Fitting a helical minibinder to an ATPase surface

The target, an ATPase from Cytophagales or possibly one domain of it, offers a largely helical site where a few hydrophobic side chains lie among polar and charged ones. A binder must cover the greasy parts without leaving buried polar groups short of partners. All structures and outcomes here are model predictions, not laboratory measurements.

Target sequence: MKTKLYEIPGKLEGYYYPENNLIIDHWTNLSVTFEEWKSTIYDIGILDFAAKNQVKFWITDSSEATGVFKSEIQEFRESTSSHDMAKSGIQQYFTVLPKNSSISKLSLRTTSKAYSGRGAMLSHAVETMEEAMEMIRQ

Starting binder, 75 residues: SMTIEEKREALIADLKRSIKEMKDAIEEFKQIVEENKGSGKEKEIKEIKELLIVTIKSTIRLMKEAIEKFLKLLQ

Backbone model:
Amino acid sequence: MKTKLYEIPGKLEGYYYPENNLIIDHWTNLSVTFEEWKSTIYDIGILDFAAKNQVKFWITDSSEATGVFKSEIQEFRESTSSHDMAKSGIQQYFTVLPKNSSISKLSLRTTSKAYSGRGAMLSHAVETMEEAMEMIRQ
Amino acid sequence: SMTIEEKREALIADLKRSIKEMKDAIEEFKQIVEENKGSGKEKEIKEIKELLIVTIKSTIRLMKEAIEKFLKLLQ
């Protein structure tokens, strides 16, 4: 049904859904260190996994999240990982915005638009998981 | 495929949208600062300010790159 790919206990769980060929993760607390973020998500070879399975869509569900990503993480995302995501074949990346924190919501709305790499990858900020799923089904 | 004129119009629309989004983010940040004055959230406000600055700089860089890429098509 689904396979756990990564986690940061109390803050993040990431899953692969083979039926839909989707990576979906769920954030509850965005306050993580750069090293924690990188070693948990990026360094495990998630983009090689995405390329091997031809994953085209990735949803990061932050609807229940608080906190703010550190700027070091955003700098790495913009300089390195967003380009690697596009190169791996990911076409669209969706951020489901926080519902309960205006600070977290602004931070993710701001950073999601800067995720567009040099390839054809589009990055969307959406209000609900259903909105993301509707866009994928097109 | 798109004509040169269609590509130019798409570029201009993208630039205008990016500028509006940056302005809107700045205004929302100002509102958050005002709403949270004296609330003990100075650390989070500093973090989002730093993040906003990083994002604005990167957006400006991408806009310059898009313009340069289009100008090369004219050569």

The binder meets the site with helices 1 and 2. Mutations always refer to the binder, and each mutant is made from and compared with the baseline, the best design so far.

1. S58K replaces a helix 2 serine that hydrogen-bonds to target E78. Bearing this substitution, the binder is predicted to bind far less strongly. No reliable pose emerges. Lysine could in principle pair with glutamate, but its length may be hard to accommodate here.

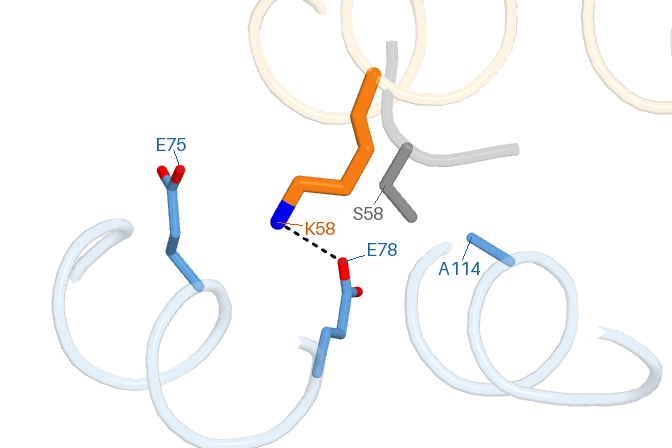
S58K near target E75, E78 and A114, with the old side chain gray, the new one orange and target residues blue. The close-ups each come from a single predicted structure, whose polar contacts are dashed; the text counts only contacts that most of the models share.

2. E28M/F29I alters helix 1, where E28 lies against target L106 and forms a salt bridge with target R109, while F29 grazes L106. In the model, the pair appears to compromise binding severely. The binder has no dependable placement. Methionine cannot keep the salt bridge, though either mutation could be responsible.

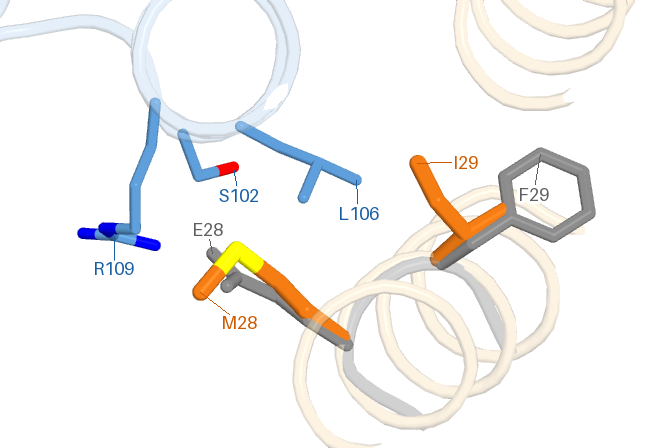
E28M/F29I laid onto the earlier pose, with target S102, L106 and R109.

3. L51A shortens a helix 2 leucine that rests against target Q74, S107 and T111. All told, this variant is predicted to bind more strongly, and it becomes the baseline. A51 touches target S71 and Q74. Binder F29 settles against target L106 and binder E44 against target V68, while binder E47 trades its salt bridge with K70 for a hydrogen bond to the S71 backbone. A methyl group probably lets the helix seat better on this polar patch.

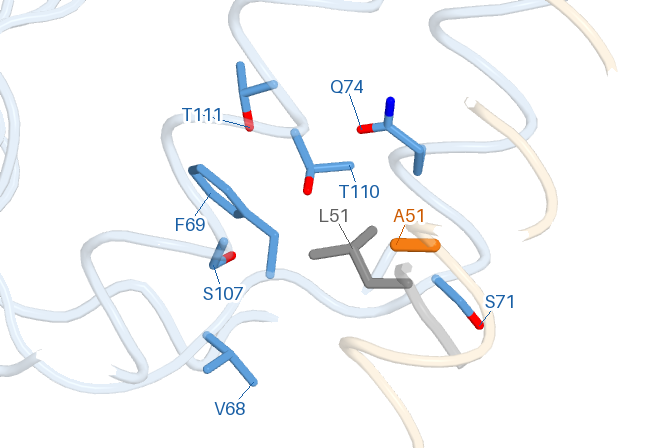
L51A with target S71, Q74, S107 and T111.

4. E50I/A51K changes helix 2 neighbors: E50 hydrogen-bonds to target S71, and A51 touches S71 and Q74. With these substitutions, predicted binding is far weaker. The model finds no convincing pose. Isoleucine cannot make the hydrogen bond and lysine may crowd the interface, but the two effects cannot be separated.

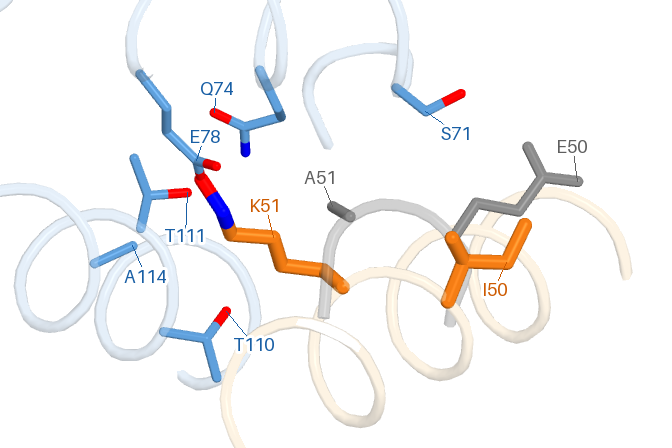
E50I/A51K with target S71, Q74, T110 and T111.

5. I48V/T55S trims helix 2. I48 contacts target V68, I103 and L106, while T55 hydrogen-bonds to target Q74 and E78 and leans on K113. By prediction, the pair appears to compromise binding. V48 loses I103, and S55 only brushes T110 and K113. Each residue gives up a carbon, which may loosen the fit at either site.

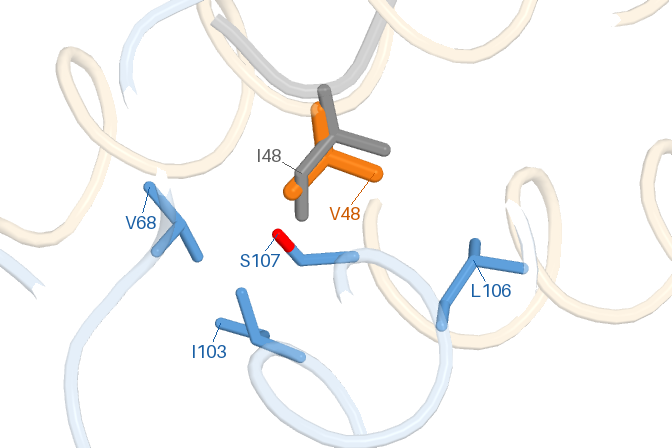
I48V with target V68, I103, L106 and S107.

6. A51H puts a ring in place of the methyl group facing target S71 and Q74. Overall, the variant is expected to bind much more weakly. Its pose is uncertain. This single mutation suggests that the position has little room, even for a polar side chain.

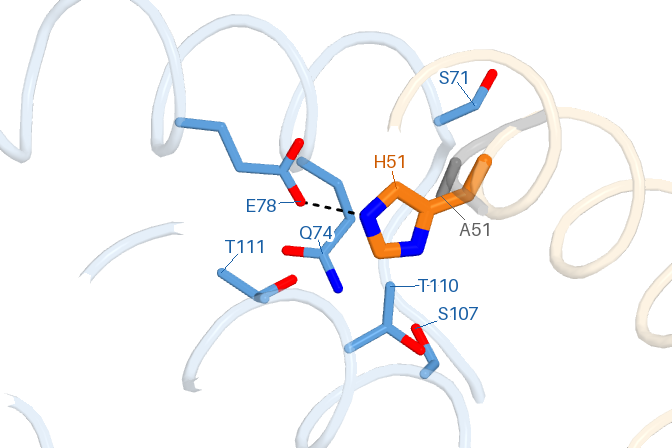
A51H with target S71, Q74, S107 and T110.

7. V54F enlarges a helix 2 valine that lies across target Q74, E75 and E78. Carrying this substitution, the binder is predicted to bind less strongly. F54 keeps E75 and E78 but loses Q74, and hydrogen bonds from binder T55 to E78 and binder S58 to R118 disappear. The ring probably fits this polar ridge less well than compact valine.

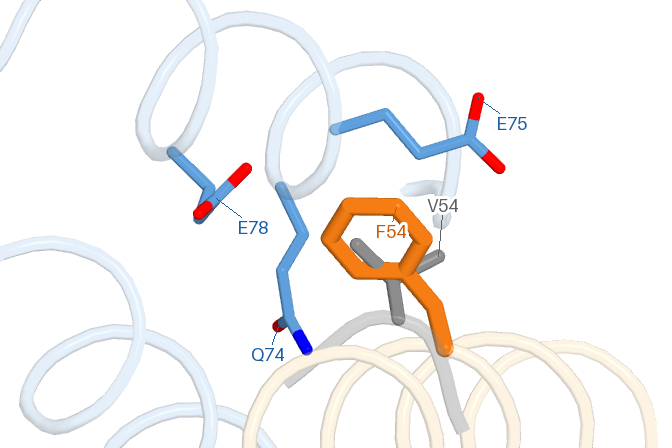
V54F with target Q74, E75 and E78.

8. F29Y adds a hydroxyl to the helix 1 ring that rests on target L106. In the calculation, it appears to weaken binding. Y29 still touches L106, so the contacts offer no explanation, though a hydroxyl can be costly to bury.

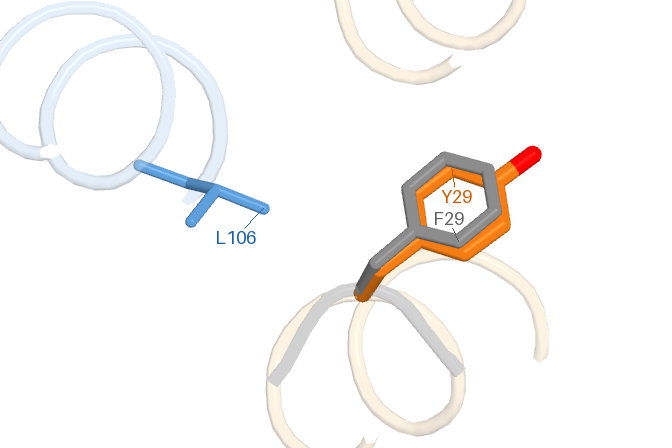
F29Y beside target L106.

9. K43E reverses a helix 2 charge that has no lasting contact with the target. All told, the variant is predicted to bind more strongly and becomes the baseline. E43 makes no lasting contact either. Binder T59 now reaches target K113, while the T55 hydrogen bond to E78 and the S58 hydrogen bond to R118 are lost. Longer-range attraction to target K70 is one possible cause.

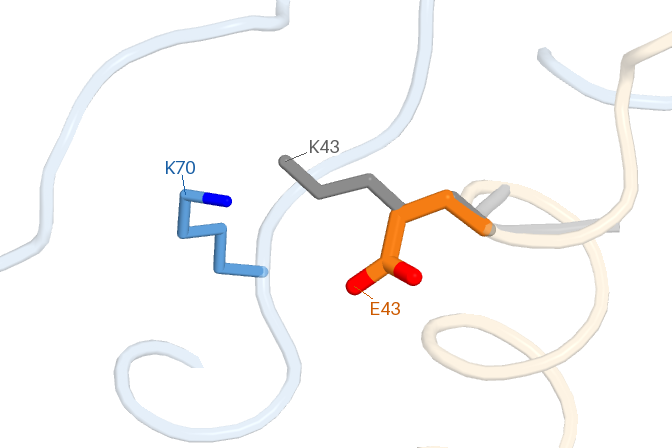
K43E near target K70.

10. V54Y replaces the valine spanning target Q74, E75 and E78 with a polar aromatic residue. With this substitution, modelled binding is weaker. Like phenylalanine, tyrosine keeps E75 and E78 but loses Q74, and binder T55 also loses its hydrogen bond to Q74. The shared result points to ring bulk as the likely problem.

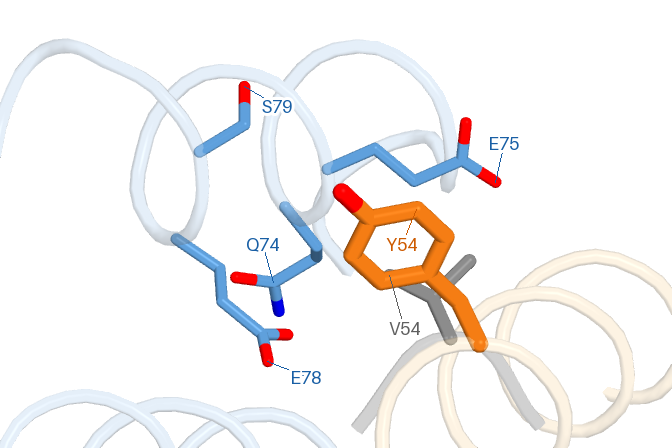
V54Y with target Q74, E75, E78 and S79.

11. A13R changes a helix 1 alanine that makes no stable target contact. According to the model, it appears to boost binding, and it joins the baseline. R13 does not engage the target either, so the contacts leave the gain unexplained. An effect on the binder's own helix is conceivable.

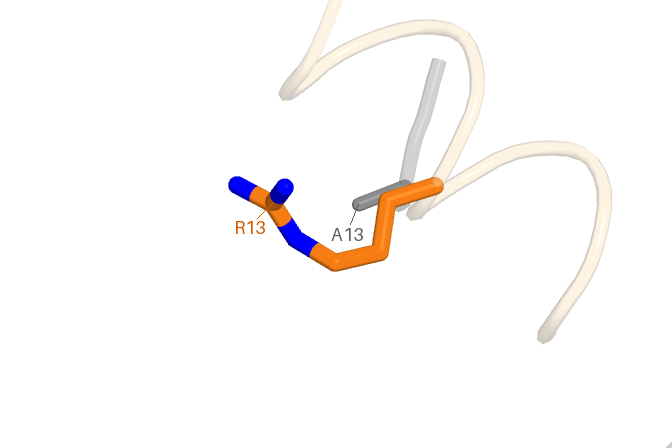
A13R, with no target residue close enough to be drawn.

12. K41E reverses the charge of a loop lysine that just grazes target I103. Overall, the variant is predicted to bind far more weakly. No trustworthy pose remains. So light a contact hardly explains the loss, and lysine may instead support the loop between the binder's helices.

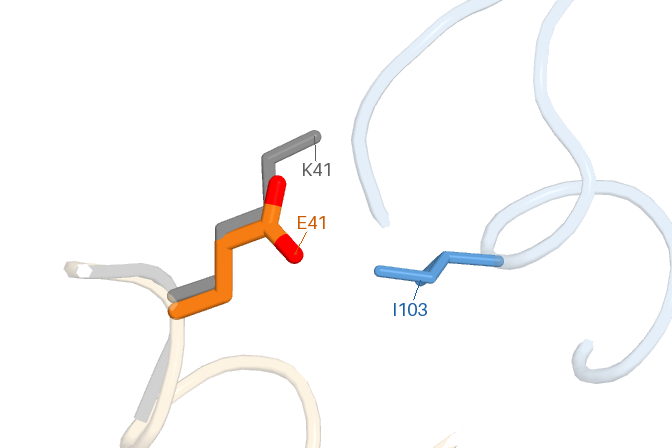
K41E beside target I103.

13. A51L restores the original leucine where alanine touches target S71 and Q74. Bearing it, the binder is predicted to bind much less strongly. L51 reaches target S107 and T111 again, and binder E47 regains its salt bridge with K70. However, binder F29 leaves L106, binder E44 leaves V68, and E47 loses its bond to the S71 backbone. Leucine seems to act as a wedge, gaining contacts at its neighbors' expense.

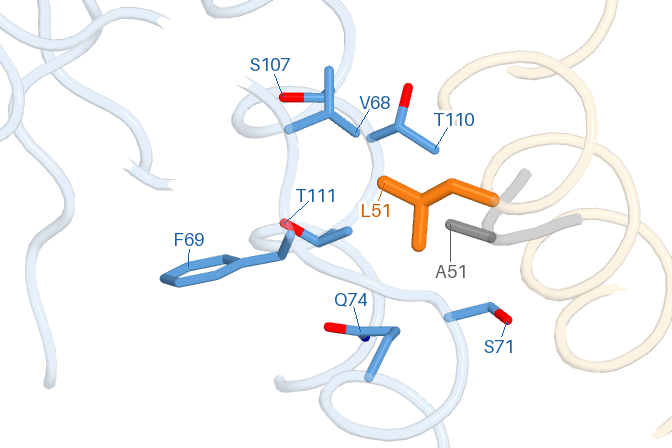
A51L with target S71, Q74, S107 and T111.

14. A51S/S58K changes the alanine facing target S71 and Q74 and the serine bonded to target E78. In the model, the pair appears to compromise binding. S51 touches Q74 and T110, while K58 lies along E78 and hydrogen-bonds to the backbone of target K113, A114 and S116. Binder V54 and T55 lose their hold on Q74. Lysine can thus be accommodated in this setting, but perhaps only by shifting the helix, and S51 may share the cost.

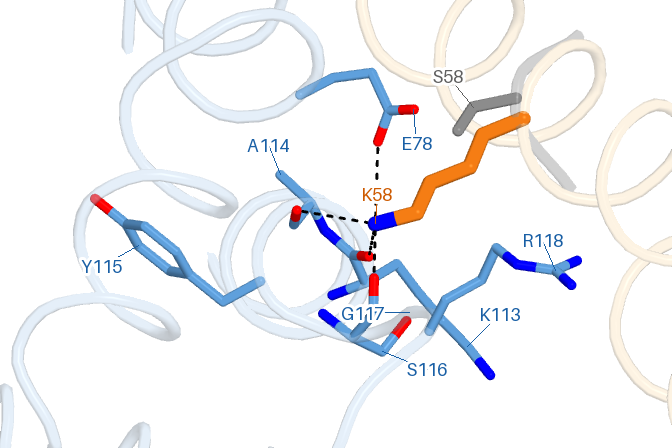
S58K with target E78, K113, A114 and S116.

15. I48L moves the branch point of the helix 2 residue touching target V68, I103 and L106. All told, the variant is expected to bind more weakly. L48 exchanges V68 for S107, binder V54 loses E78, and binder R61 approaches the like-charged target R118. Since the two side chains are isomers, shape probably matters here.

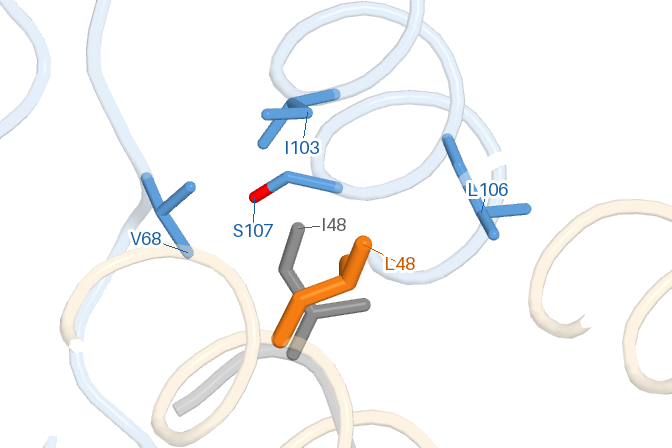
I48L with target V68, I103, L106 and S107.

16. K41I makes the loop residue that brushes target I103 hydrophobic. With this substitution, predicted binding falls sharply. I41 still only skims I103, so the contacts do not explain the drop. As with glutamate, the loop may miss lysine's flexibility or positive charge.

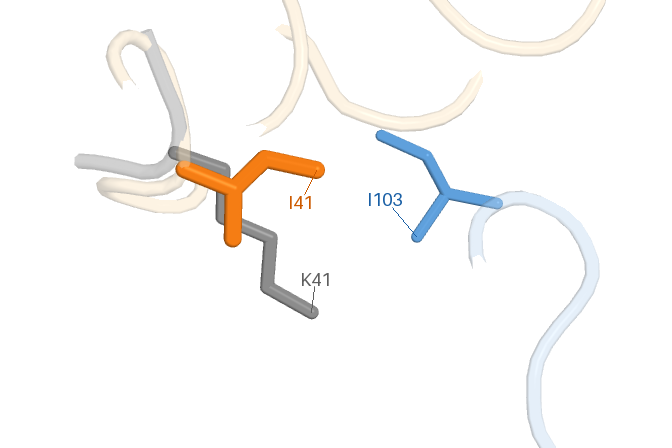
K41I beside target I103.

17. L52R introduces a charge at a helix 2 leucine in faint contact with target T110. By prediction, it appears to compromise binding severely. R52 lies against target L106 and hydrogen-bonds to its backbone and to T110, but binder F29 loses L106, and binder V54 and T55 lose Q74. The new bonds probably cannot repay the burial of a charge and the disturbed packing.

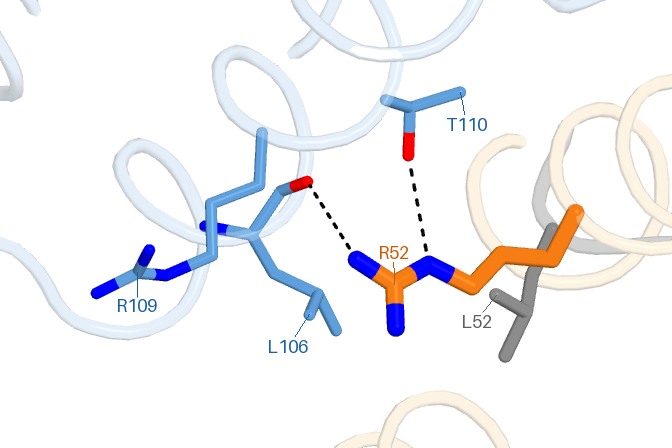
L52R with target L106, R109 and T110.

18. E21W/E50Q replaces E21 in helix 1, which forms a salt bridge with target K113, and E50 in helix 2, which hydrogen-bonds to target S71. Overall, the variant is predicted to bind more strongly and becomes the baseline. W21 spreads over target R109, T110 and K113, while Q50 barely reaches S71. Binder I48 shifts from V68 and I103 toward S107. The indole plausibly covers the carbon chains of arginine and lysine, although neither mutation is tested alone.

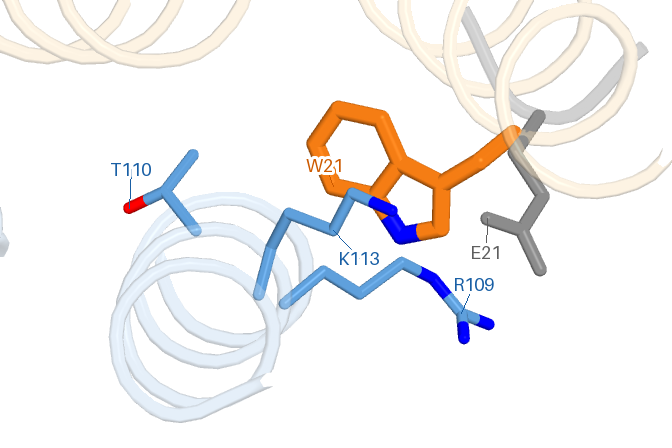
E21W with target R109, T110 and K113.

19. I32M/E47D changes I32 in helix 1, which contacts target S102, I103 and L106, and E47 in helix 2, which rests on target K70 and hydrogen-bonds to S71. Bearing these substitutions, the binder is predicted to bind with about unchanged strength, so the baseline stays. The pose differs: M32 only grazes I103, and D47 forms a salt bridge with K70. The new charge pair may offset the lost packing.

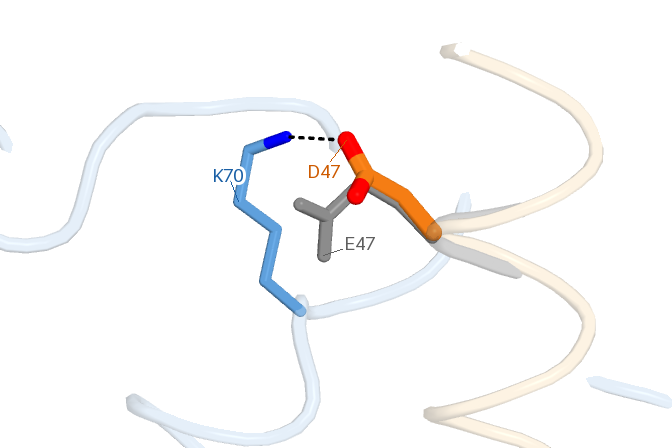
E47D beside target K70, with the old binder laid onto the new pose.

The best design is mutant 18, which carries A13R/E21W/K43E/E50Q/L51A. It has a confidently modelled interface and is predicted to bind far more strongly than the start.

Final sequence: SMTIEEKREALIRDLKRSIKWMKDAIEEFKQIVEENKGSGKEEEIKEIKQALIVTIKSTIRLMKEAIEKFLKLLQ

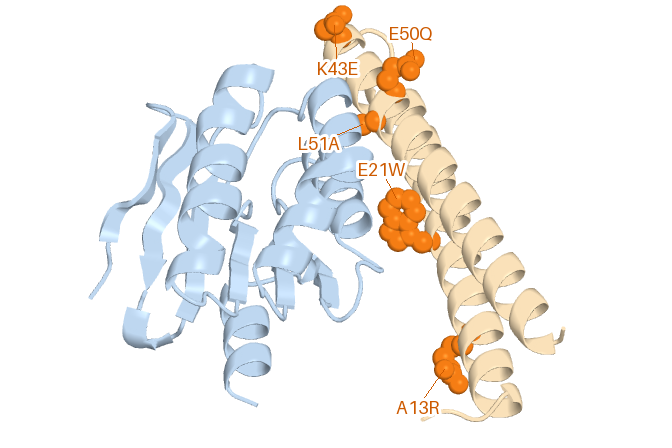
The final complex, with the target pale blue, the binder pale orange and side chains that differ from the start as orange spheres.

The predictions favor a binder whose helix 2 presents small side chains to the target's polar ridge of S71, Q74, E75 and E78. That means alanine at 51, valine at 54, and the hydrogen-bonding T55 and S58. Around target I103 and L106, they favor hydrophobic cover from binder F29, I32 and I48, with isoleucine preferred to leucine at 48.

At the charged edges, the favored design pairs binder E28 with target R109, bonds binder E47 to target S71, and lays W21, introduced together with Q50, across target R109, T110 and K113. It also keeps K41 in the loop and carries R13 and E43, whose benefits direct contacts do not explain.

The predictions argue against bulk at 51, aromatic rings at 54, tyrosine at 29, arginine at 52, lysine at 58, and glutamate or isoleucine at 41. On this surface, extra contacts from one large side chain often come at the expense of the surrounding fit.